Researcher: The target is a MaoC family dehydratase from Streptomyces: MIAERLAGTLPPYRVRLDRDDISRFADAIGAPEAVHRNAGTARGAGFRDVVAPPTYLFGLDLDHGAVFGFLARAGADPAACLHVEQEFSYLSPACAGDTLVFSPRFEVAPLPDRGTTRFIARHTAVAQTDGTPVAVLRQLVAVRTGSESGRVA

The starting nanobody, numbered sequentially rather than by an antibody scheme, is: QVQLQESGGGLVQAGGSLRLSCTASGRSISLFKMGWFRQAPGKDREFVAAISRLGSTTDNAGSVKGRFTISRDNAKNTVYLQMNSLKPEDTAVYYCAAMAFNPASLSYFETYWGQGTQVTVSS

Structure prediction before any mutation:
Amino acid sequence: MIAERLAGTLPPYRVRLDRDDISRFADAIGAPEAVHRNAGTARGAGFRDVVAPPTYLFGLDLDHGAVFGFLARAGADPAACLHVEQEFSYLSPACAGDTLVFSPRFEVAPLPDRGTTRFIARHTAVAQTDGTPVAVLRQLVAVRTGSESGRVA
Amino acid sequence: QVQLQESGGGLVQAGGSLRLSCTASGRSISLFKMGWFRQAPGKDREFVAAISRLGSTTDNAGSVKGRFTISRDNAKNTVYLQMNSLKPEDTAVYYCAAMAFNPASLSYFETYWGQGTQVTVSS
């Protein structure tokens, strides 16, 4: 029901990758490779600039995507939602200075609803501005509906 | 963790303007996607607006689009909601929210809420 209301595409959005933001992310996840932090090393390895770690794109989709608006249209309180599963397909590298196009859509989840728990699937295709595929991001979110229990911190 | 304190609520005439502030302590808001939600009496909490960690992306609920503007000043650890052309249906308790993205965890976001500030719009 909620998933049917949301099935379909959303307007694409663009994010320009910032070298310092990528480096801070690499530090936060403990990624050891210098290609994620040092432009000289990345260029020596054949990349245009610092390479984004694969999971960085999920962070961008959460930060720049309409996550709160998406959950609200699903009838969900963000505090009542849990990420159940995430899946990532990495197709080509993305580097600092690139502008990526994120094309999100909702999908009907493969799981049947049960009681007050609903499942929403989000699919986001990520590409360079010239159309070169970079990644496909998939998230499965469990949403409790009909609950009065939005938590206050 | 982060503590959020809203301010700037009050009574205002329809057609008027009000600016809400939300000041964080404990951690820098530069680590968080920030948002505003509201809850009118007898209704569920609803989304109002959100802004990315560095302020480059915003999203507004359709009911407030063109009237409300979210902004942030990370140096002051504060997020704002400028509310223009207020209507009686905007009457609600307004809550500030912070969303932490944790890439090392399967639970990608934790949401922290303020205590809320009352906005009352009279005709």
């Amino acid at each position: 029901m909620i998933a049917e209301r949301l099935a379909g595409t959303l307007p694409p959005y663009r994010v320009r990758l910032d070298r310092d933001d990528i480096s801070r992310f690499a530090d936060a996840i403990g990624a050891p490779e210098a290609v994620h932090r040092n432009a000289g090393t990345a260029r020596g390895a054949g990349f245009r600039d610092v390479v984004a770690p694969p999971t960085y794109l999920f962070g961008l989709d959460l930060d720049h995507g309409a996550v709160f608006g998406f959950l609200a249209r699903a009838g969900a309180d963000p505090a009542a939602c849990l990420h159940v599963e995430q899946e990532f397909s990495y197709l080509s590298p993305a580097c600092a200075g690139d502008t990526l196009v994120f094309s999100p859509r909702f999908e009907v989840a493969p799981l049947p609803d049960r009681g007050t728990t609903r499942f929403i699937a989000r699919h986001t295709a990520v590409a360079q501005t010239d159309g070169t595929p970079v990644a496909v991001l998939r998230q499965l979110v469990a949403v409790r509906t009909g609950s009065e229990s939005g938590r206050v911190a | 963790q982060v503590q959020l304190q809203e301010s700037g609520g009050g009574l205002v005439q329809a057609g008027g303007s009000l600016r809400l502030s939300c000041t964080a302590s404990g951690r820098s808001i530069s680590l968080f996607k920030m948002g505003w939600f509201r809850q009118a009496p007898g209704k569920d909490r609803e989304f109002v607006a959100a802004i990315s960690r560095l302020g480059s992306t915003t999203d507004n609920a359709g009911s407030v689009k063109g009237r409300f503007t979210i902004s942030r000043d990370n140096a002051k650890n504060t997020v704002y909601l400028q509310m223009n052309s207020l209507k009686p249906e905007d009457t609600a308790v307004y809550y500030c929210a912070a969303m932490a993205f944790n890439p090392a965890s399967l639970s990608y976001f934790e949401t922290y809420w303020g205590q809320g500030t009352q906005v009352t719009v009279s005709s």

Modeller: Every structure and binding outcome here comes from prediction, not measurement.

Researcher: The first trial makes L106I and F109M in the binder's CDR3. What happens?

Modeller: Predicted affinity stays about the same. L106 only grazes target H83 and Q86, and isoleucine there finds no steady partner. F109 rests against target H83, whereas the more flexible methionine lies against target L62. One nonpolar contact is traded for another, and the starting design remains the running best.

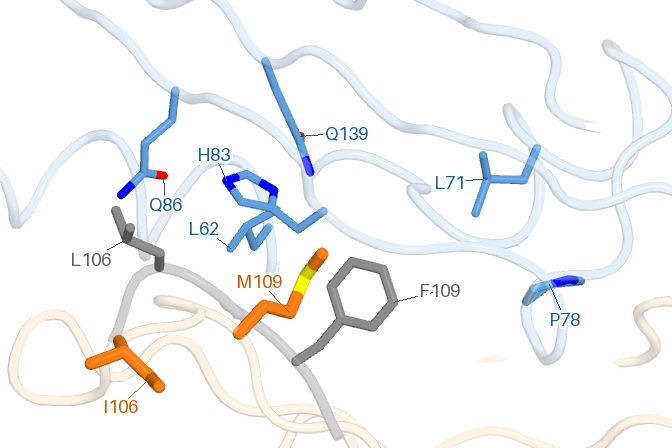
L106I and F109M near target L62, H83 and Q86, with old side chains gray, new ones orange and target residues blue. Throughout, dashed lines are the polar contacts of just the one model drawn; the description keeps to bonds found in a majority of the models.

Researcher: What about Y112L, also in CDR3?

Modeller: The prediction hardly moves, so it is not kept. Neither side chain holds a lasting contact with the target. Elsewhere, binder D59 gains a hydrogen bond to the backbone of target G69 and L106 settles against target Q86, while F109 leaves target H83.

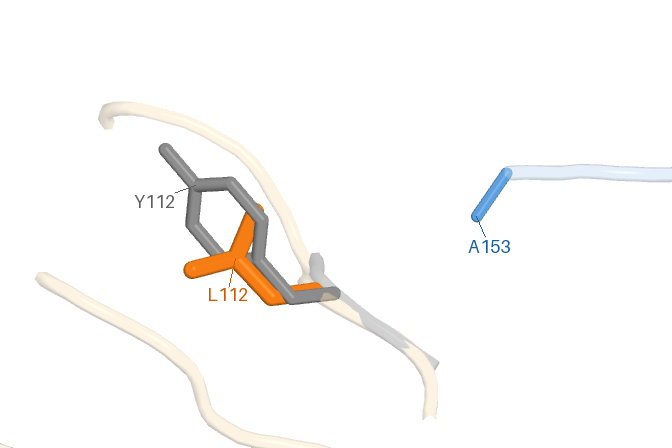
Y112L, shown with target A153.

Researcher: How does S52T in CDR2 fare?

Modeller: It is computed to be neutral, and serine stays. S52 sits against target D63, and threonine, with its extra methyl group, reaches target H64 as well. But the binder shifts: T57 loses its hydrogen bond and packing with H64, and D59 comes off target A66. The gain and losses may offset each other.

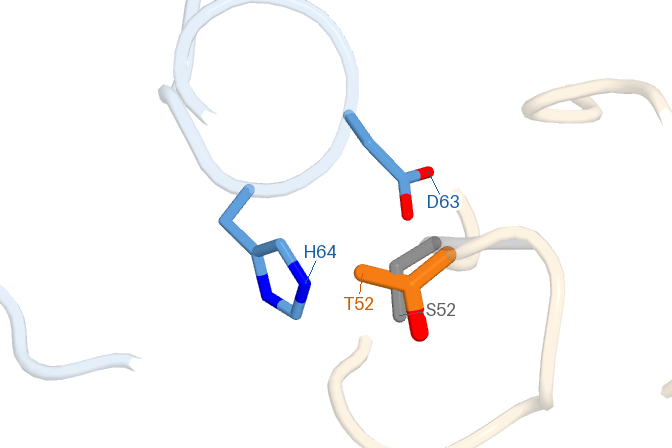
S52T beside target D63 and H64.

Researcher: K33D reverses a charge in CDR1. What is the result?

Modeller: Predicted affinity falls sharply. K33 donates hydrogen bonds to the backbone of target L62 and D63, and lies against target D63 and F68. With aspartate, no reliable binding arrangement emerges. The likely reason is that this short, negative side chain cannot donate those bonds and would be repelled by D63.

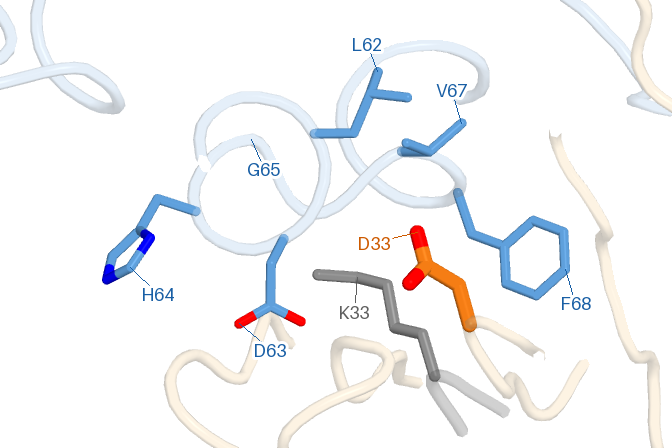
K33D among target L62, D63 and F68.

Researcher: And M34Y in CDR1 together with S52H?

Modeller: The pair is predicted to bind much worse. Originally M34 just brushes target F68 and S52 touches target D63, but the variant cannot be placed with confidence. Both substitutions introduce rings, which could crowd the interface or disturb the nanobody's own loops. This trial cannot separate their effects.

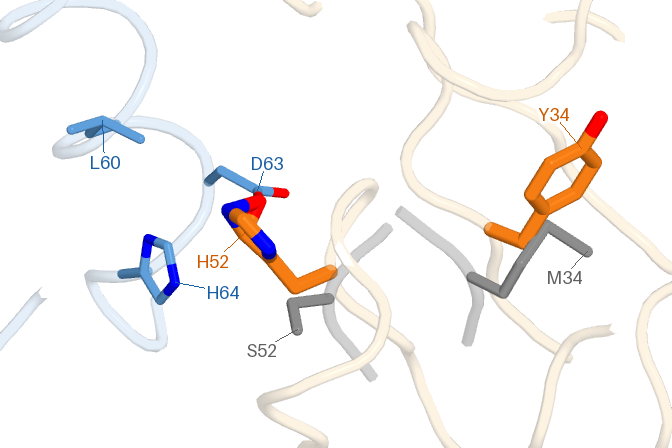
M34Y and S52H with target L60, D63 and H64.

Researcher: What does P103G do in CDR3?

Modeller: It leaves predicted affinity essentially unchanged and is not carried forward. Proline leans on target F25 and I29, while glycine only skims them. Since weakening this contact and freeing the backbone has so little effect, the proline ring appears to contribute little.

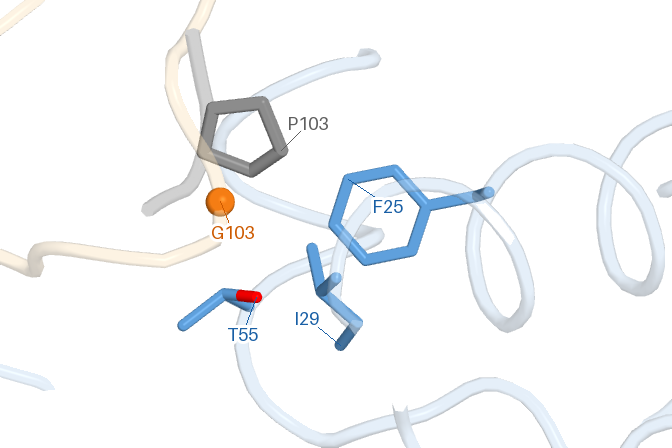
P103G near target F25, I29 and T55.

Researcher: And glycine in CDR2, with S52G?

Modeller: That is computed to be strongly unfavorable. Serine rests on target D63, and without its side chain there is no dependable model of the complex. This single substitution shows that position 52 is sensitive. Glycine may leave a gap against D63 or make CDR2 too flexible to hold its shape.

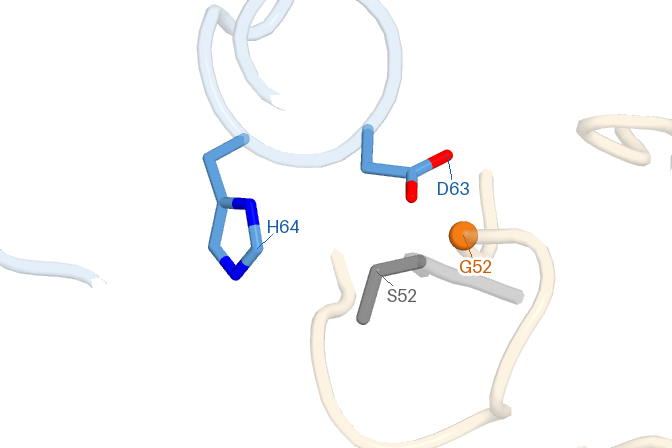
S52G alongside target D63 and H64.

Researcher: What comes of S52L combined with Y108S in CDR3?

Modeller: Predicted affinity decreases greatly. In the running best, S52 meets target D63, and the ring of Y108 covers target F58, L62 and H83. The variant has no trustworthy placement. Leucine may be too bulky beside D63, and serine would give up a broad aromatic contact, so either or both could be responsible.

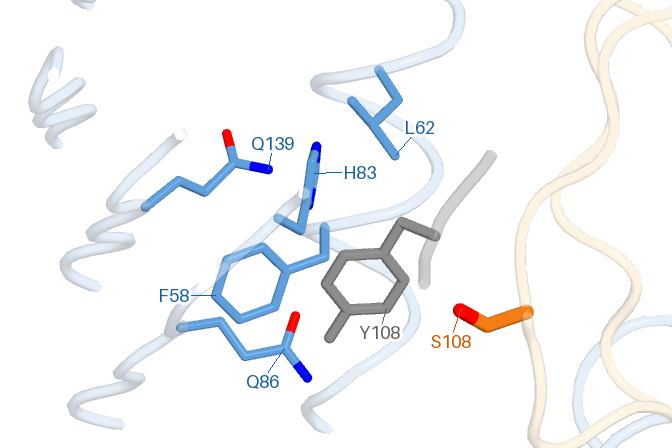
Y108S laid onto the earlier design's pose, with target F58, L62 and H83.

Researcher: How about M99Y in CDR3?

Modeller: It is predicted to bind about as well, so the starting design is still the running best. Methionine contacts target V67 and F68, and tyrosine contacts target L62 and F68. Binder F101 and P103 also pick up target T55. Both side chains offer F68 a nonpolar surface, which may explain the tolerance.

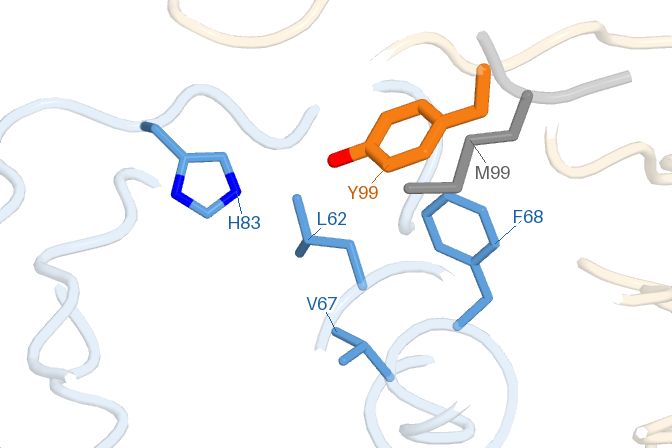
M99Y with target L62, V67 and F68.

Researcher: Next is L54K in CDR2. What is predicted?

Modeller: Predicted affinity rises, and this becomes the running best. Leucine has no persistent target contact, while lysine lightly touches target D18. A positive charge plausibly suits this acidic neighbor, though so faint a contact may not be the whole explanation. Elsewhere, binder R45 meets target V152, D59 forms a hydrogen bond to the backbone of target G69, and F109 moves from target H83 to F68.

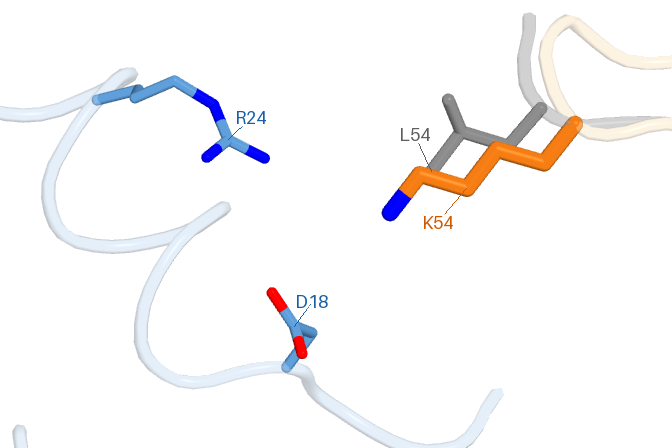
L54K near target D18 and R24.

Researcher: With K54 in place, what does T111E in CDR3 do?

Modeller: Predicted affinity falls steeply. Threonine has no steady contact to lose, and the glutamate variant gives no reliable complex, so the contacts do not explain this. One possibility is that negative charge is unwelcome near the target segment that includes D77.

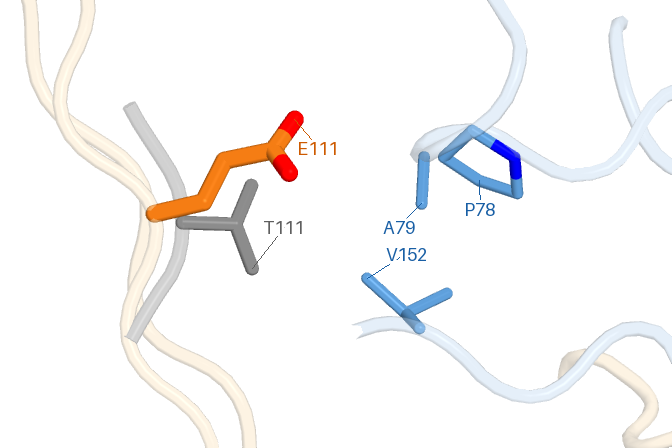
T111E superimposed on the earlier design's pose, with target P78, A79 and V152.

Researcher: What about S52D with F101N in CDR3?

Modeller: Together they are computed to be highly unfavorable. S52 sits against target D63, and F101 lies across target F58, G59 and L62, but the variant's placement is too uncertain to assign contacts. Aspartate would put like charges side by side, and asparagine would bring a polar group to a hydrophobic patch. Neither cause is isolated.

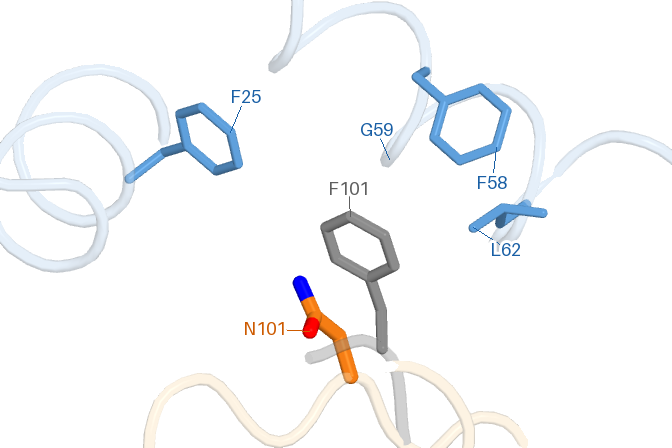
F101N overlaid on the earlier design's pose, with target F58, G59 and L62.

Researcher: And S52A alone?

Modeller: Predicted affinity holds level, and serine is retained. Alanine keeps the contact with target D63 and adds target H64, so the serine hydroxyl seems dispensable. With alanine and threonine tolerated but glycine not, the position appears to need a small side chain. The histidine, leucine and aspartate results fit that reading, though each involves a second substitution.

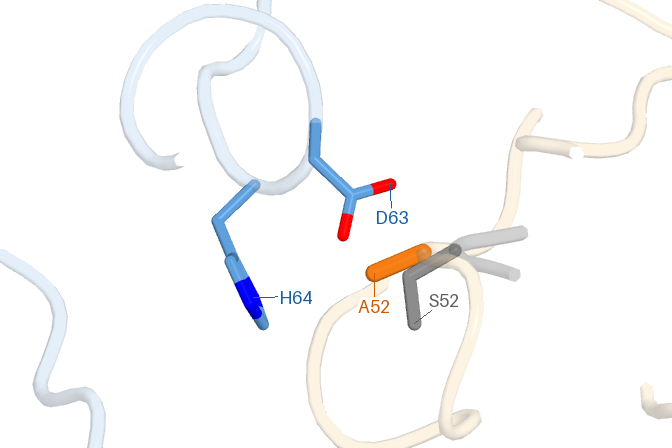
S52A next to target D63 and H64.

Researcher: What follows from D59T in CDR2?

Modeller: The variant is predicted to bind worse. D59 touches target A66 and hydrogen-bonds to the backbone of target G69, and threonine sustains neither contact. The binder moves, losing the bond from K33 to the target L62 backbone and the contacts of R45 with target V152 and F109 with target F68. New contacts from M99 to target V67 and W113 to target P78 apparently do not compensate. Aspartate may help set the binder's orientation.

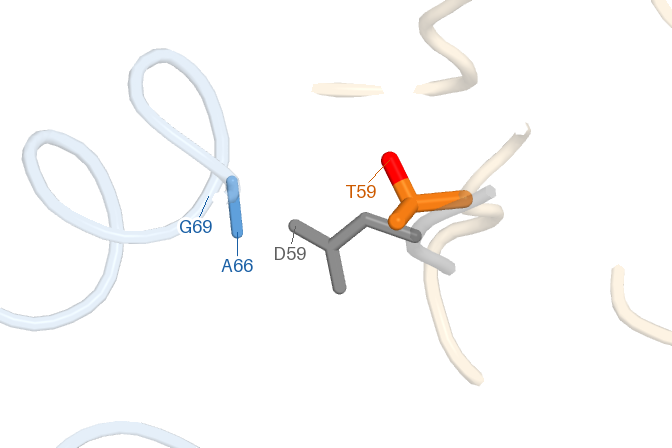
D59T beside target A66 and G69.

Researcher: How do F101L and T111R fare together?

Modeller: There is no appreciable change in predicted affinity, so neither is kept. Leucine retains target G59 and L62 but lets go of F58. Arginine makes glancing contacts with target F68, P78, A79 and V152, where threonine has no steady ones, while binder F37 loses P78 and R45 loses V152. Tolerance of a long, positive residue at 111 suggests that glutamate's problem is charge more than size.

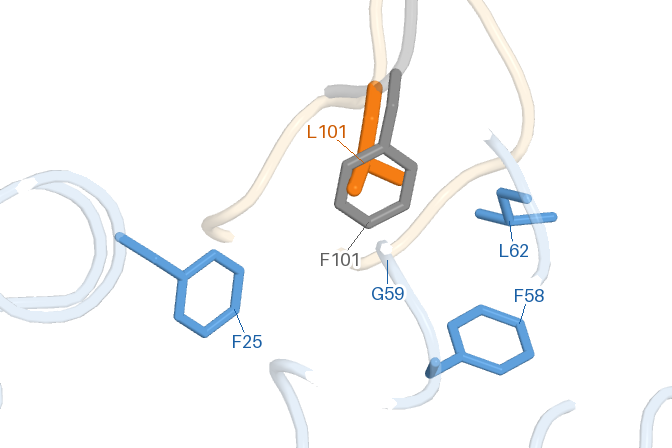
F101L among target F25, F58, G59 and L62.

Researcher: What about M99L with F101I?

Modeller: Predicted affinity increases, and both join K54 in the running best. L99 keeps methionine's contact with target F68. I101 lies against target L62 and D63, where phenylalanine covers F58, G59 and L62. The binder repositions and F109 gains target V67. Meanwhile K33 loses target F68 and its bond to the L62 backbone, and R45 leaves target V152. The compact aliphatic pair may fit this surface better, but neither substitution can take the credit alone.

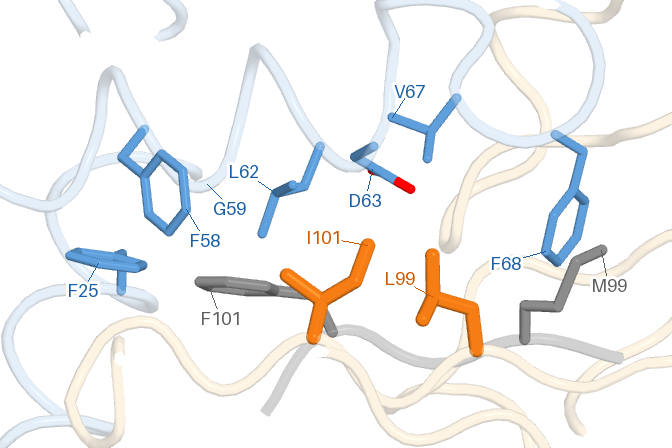
M99L and F101I with target F58, L62, D63, V67 and F68.

Researcher: From there, what do L99I and Y108I give?

Modeller: A large decrease in predicted affinity. In the running best, L99 rests on target F68 and Y108 now on target V84, whereas the variant finds no convincing bound position. Isoleucine branches close to the backbone and might distort CDR3, or the tyrosine ring may be missed. Both trials that replace Y108 fare badly, but each also changes another residue.

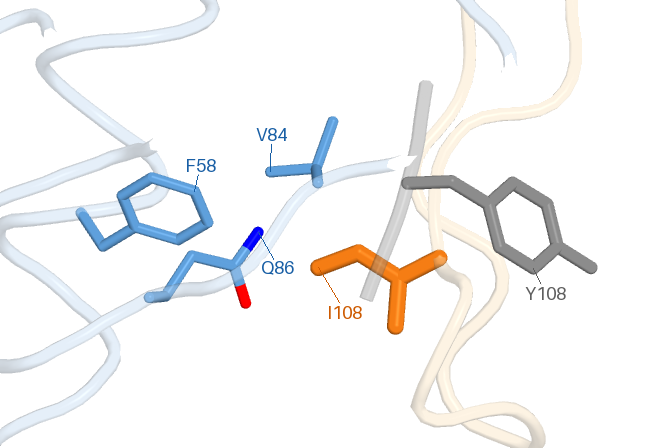
Y108I placed on the earlier design's pose, with target F58, V84 and Q86.

Researcher: Which design is best overall?

Modeller: The one carrying L54K, M99L and F101I. It is predicted to bind better than the starting design, with moderate confidence in its modelled interface. Its sequence is: QVQLQESGGGLVQAGGSLRLSCTASGRSISLFKMGWFRQAPGKDREFVAAISRKGSTTDNAGSVKGRFTISRDNAKNTVYLQMNSLKPEDTAVYYCAALAINPASLSYFETYWGQGTQVTVSS

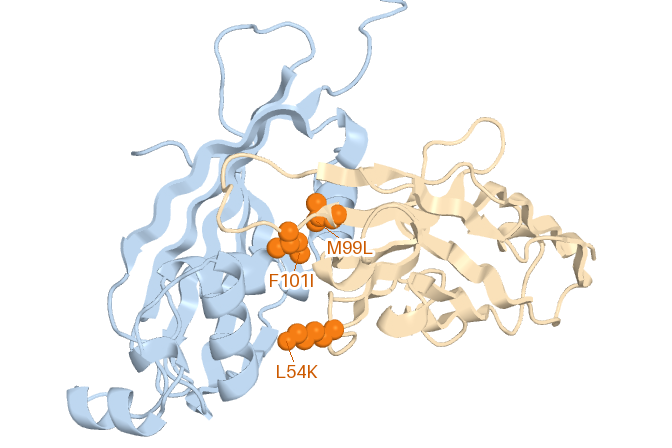
The whole final complex, with the target pale blue, the binder pale orange and the side chains from L54K, M99L and F101I as orange spheres.

Researcher: So what does this target want from a binder?

Modeller: The predictions favor polar contacts around target D63 and H64, beside hydrophobic cover for target L62 and F68. On the polar side, binder K33 hydrogen-bonds to the D63 backbone, R53 forms a salt bridge with its side chain, and T57 hydrogen-bonds to H64. Position 52 suits a small residue such as serine, alanine or threonine, and aspartate is preferred to threonine at 59. Lysine is favored at 54, where it ends up in a salt bridge with target D21, although the like charge of target R24 is close.

On the hydrophobic side, binder F37, F47, A50 and L99 surround F68, while I101 and F109 cover L62. The favored pairing is leucine at 99 with isoleucine at 101, and positions 103, 106, 109 and 112 tolerate the substitutions tried.

The predictions argue against acidic residues at 33 or 111 and glycine at 52. Less certainly, because the evidence comes from paired substitutions, they also discourage a bulky or acidic residue at 52, a polar one at 101, and giving up the aromatic ring at 108.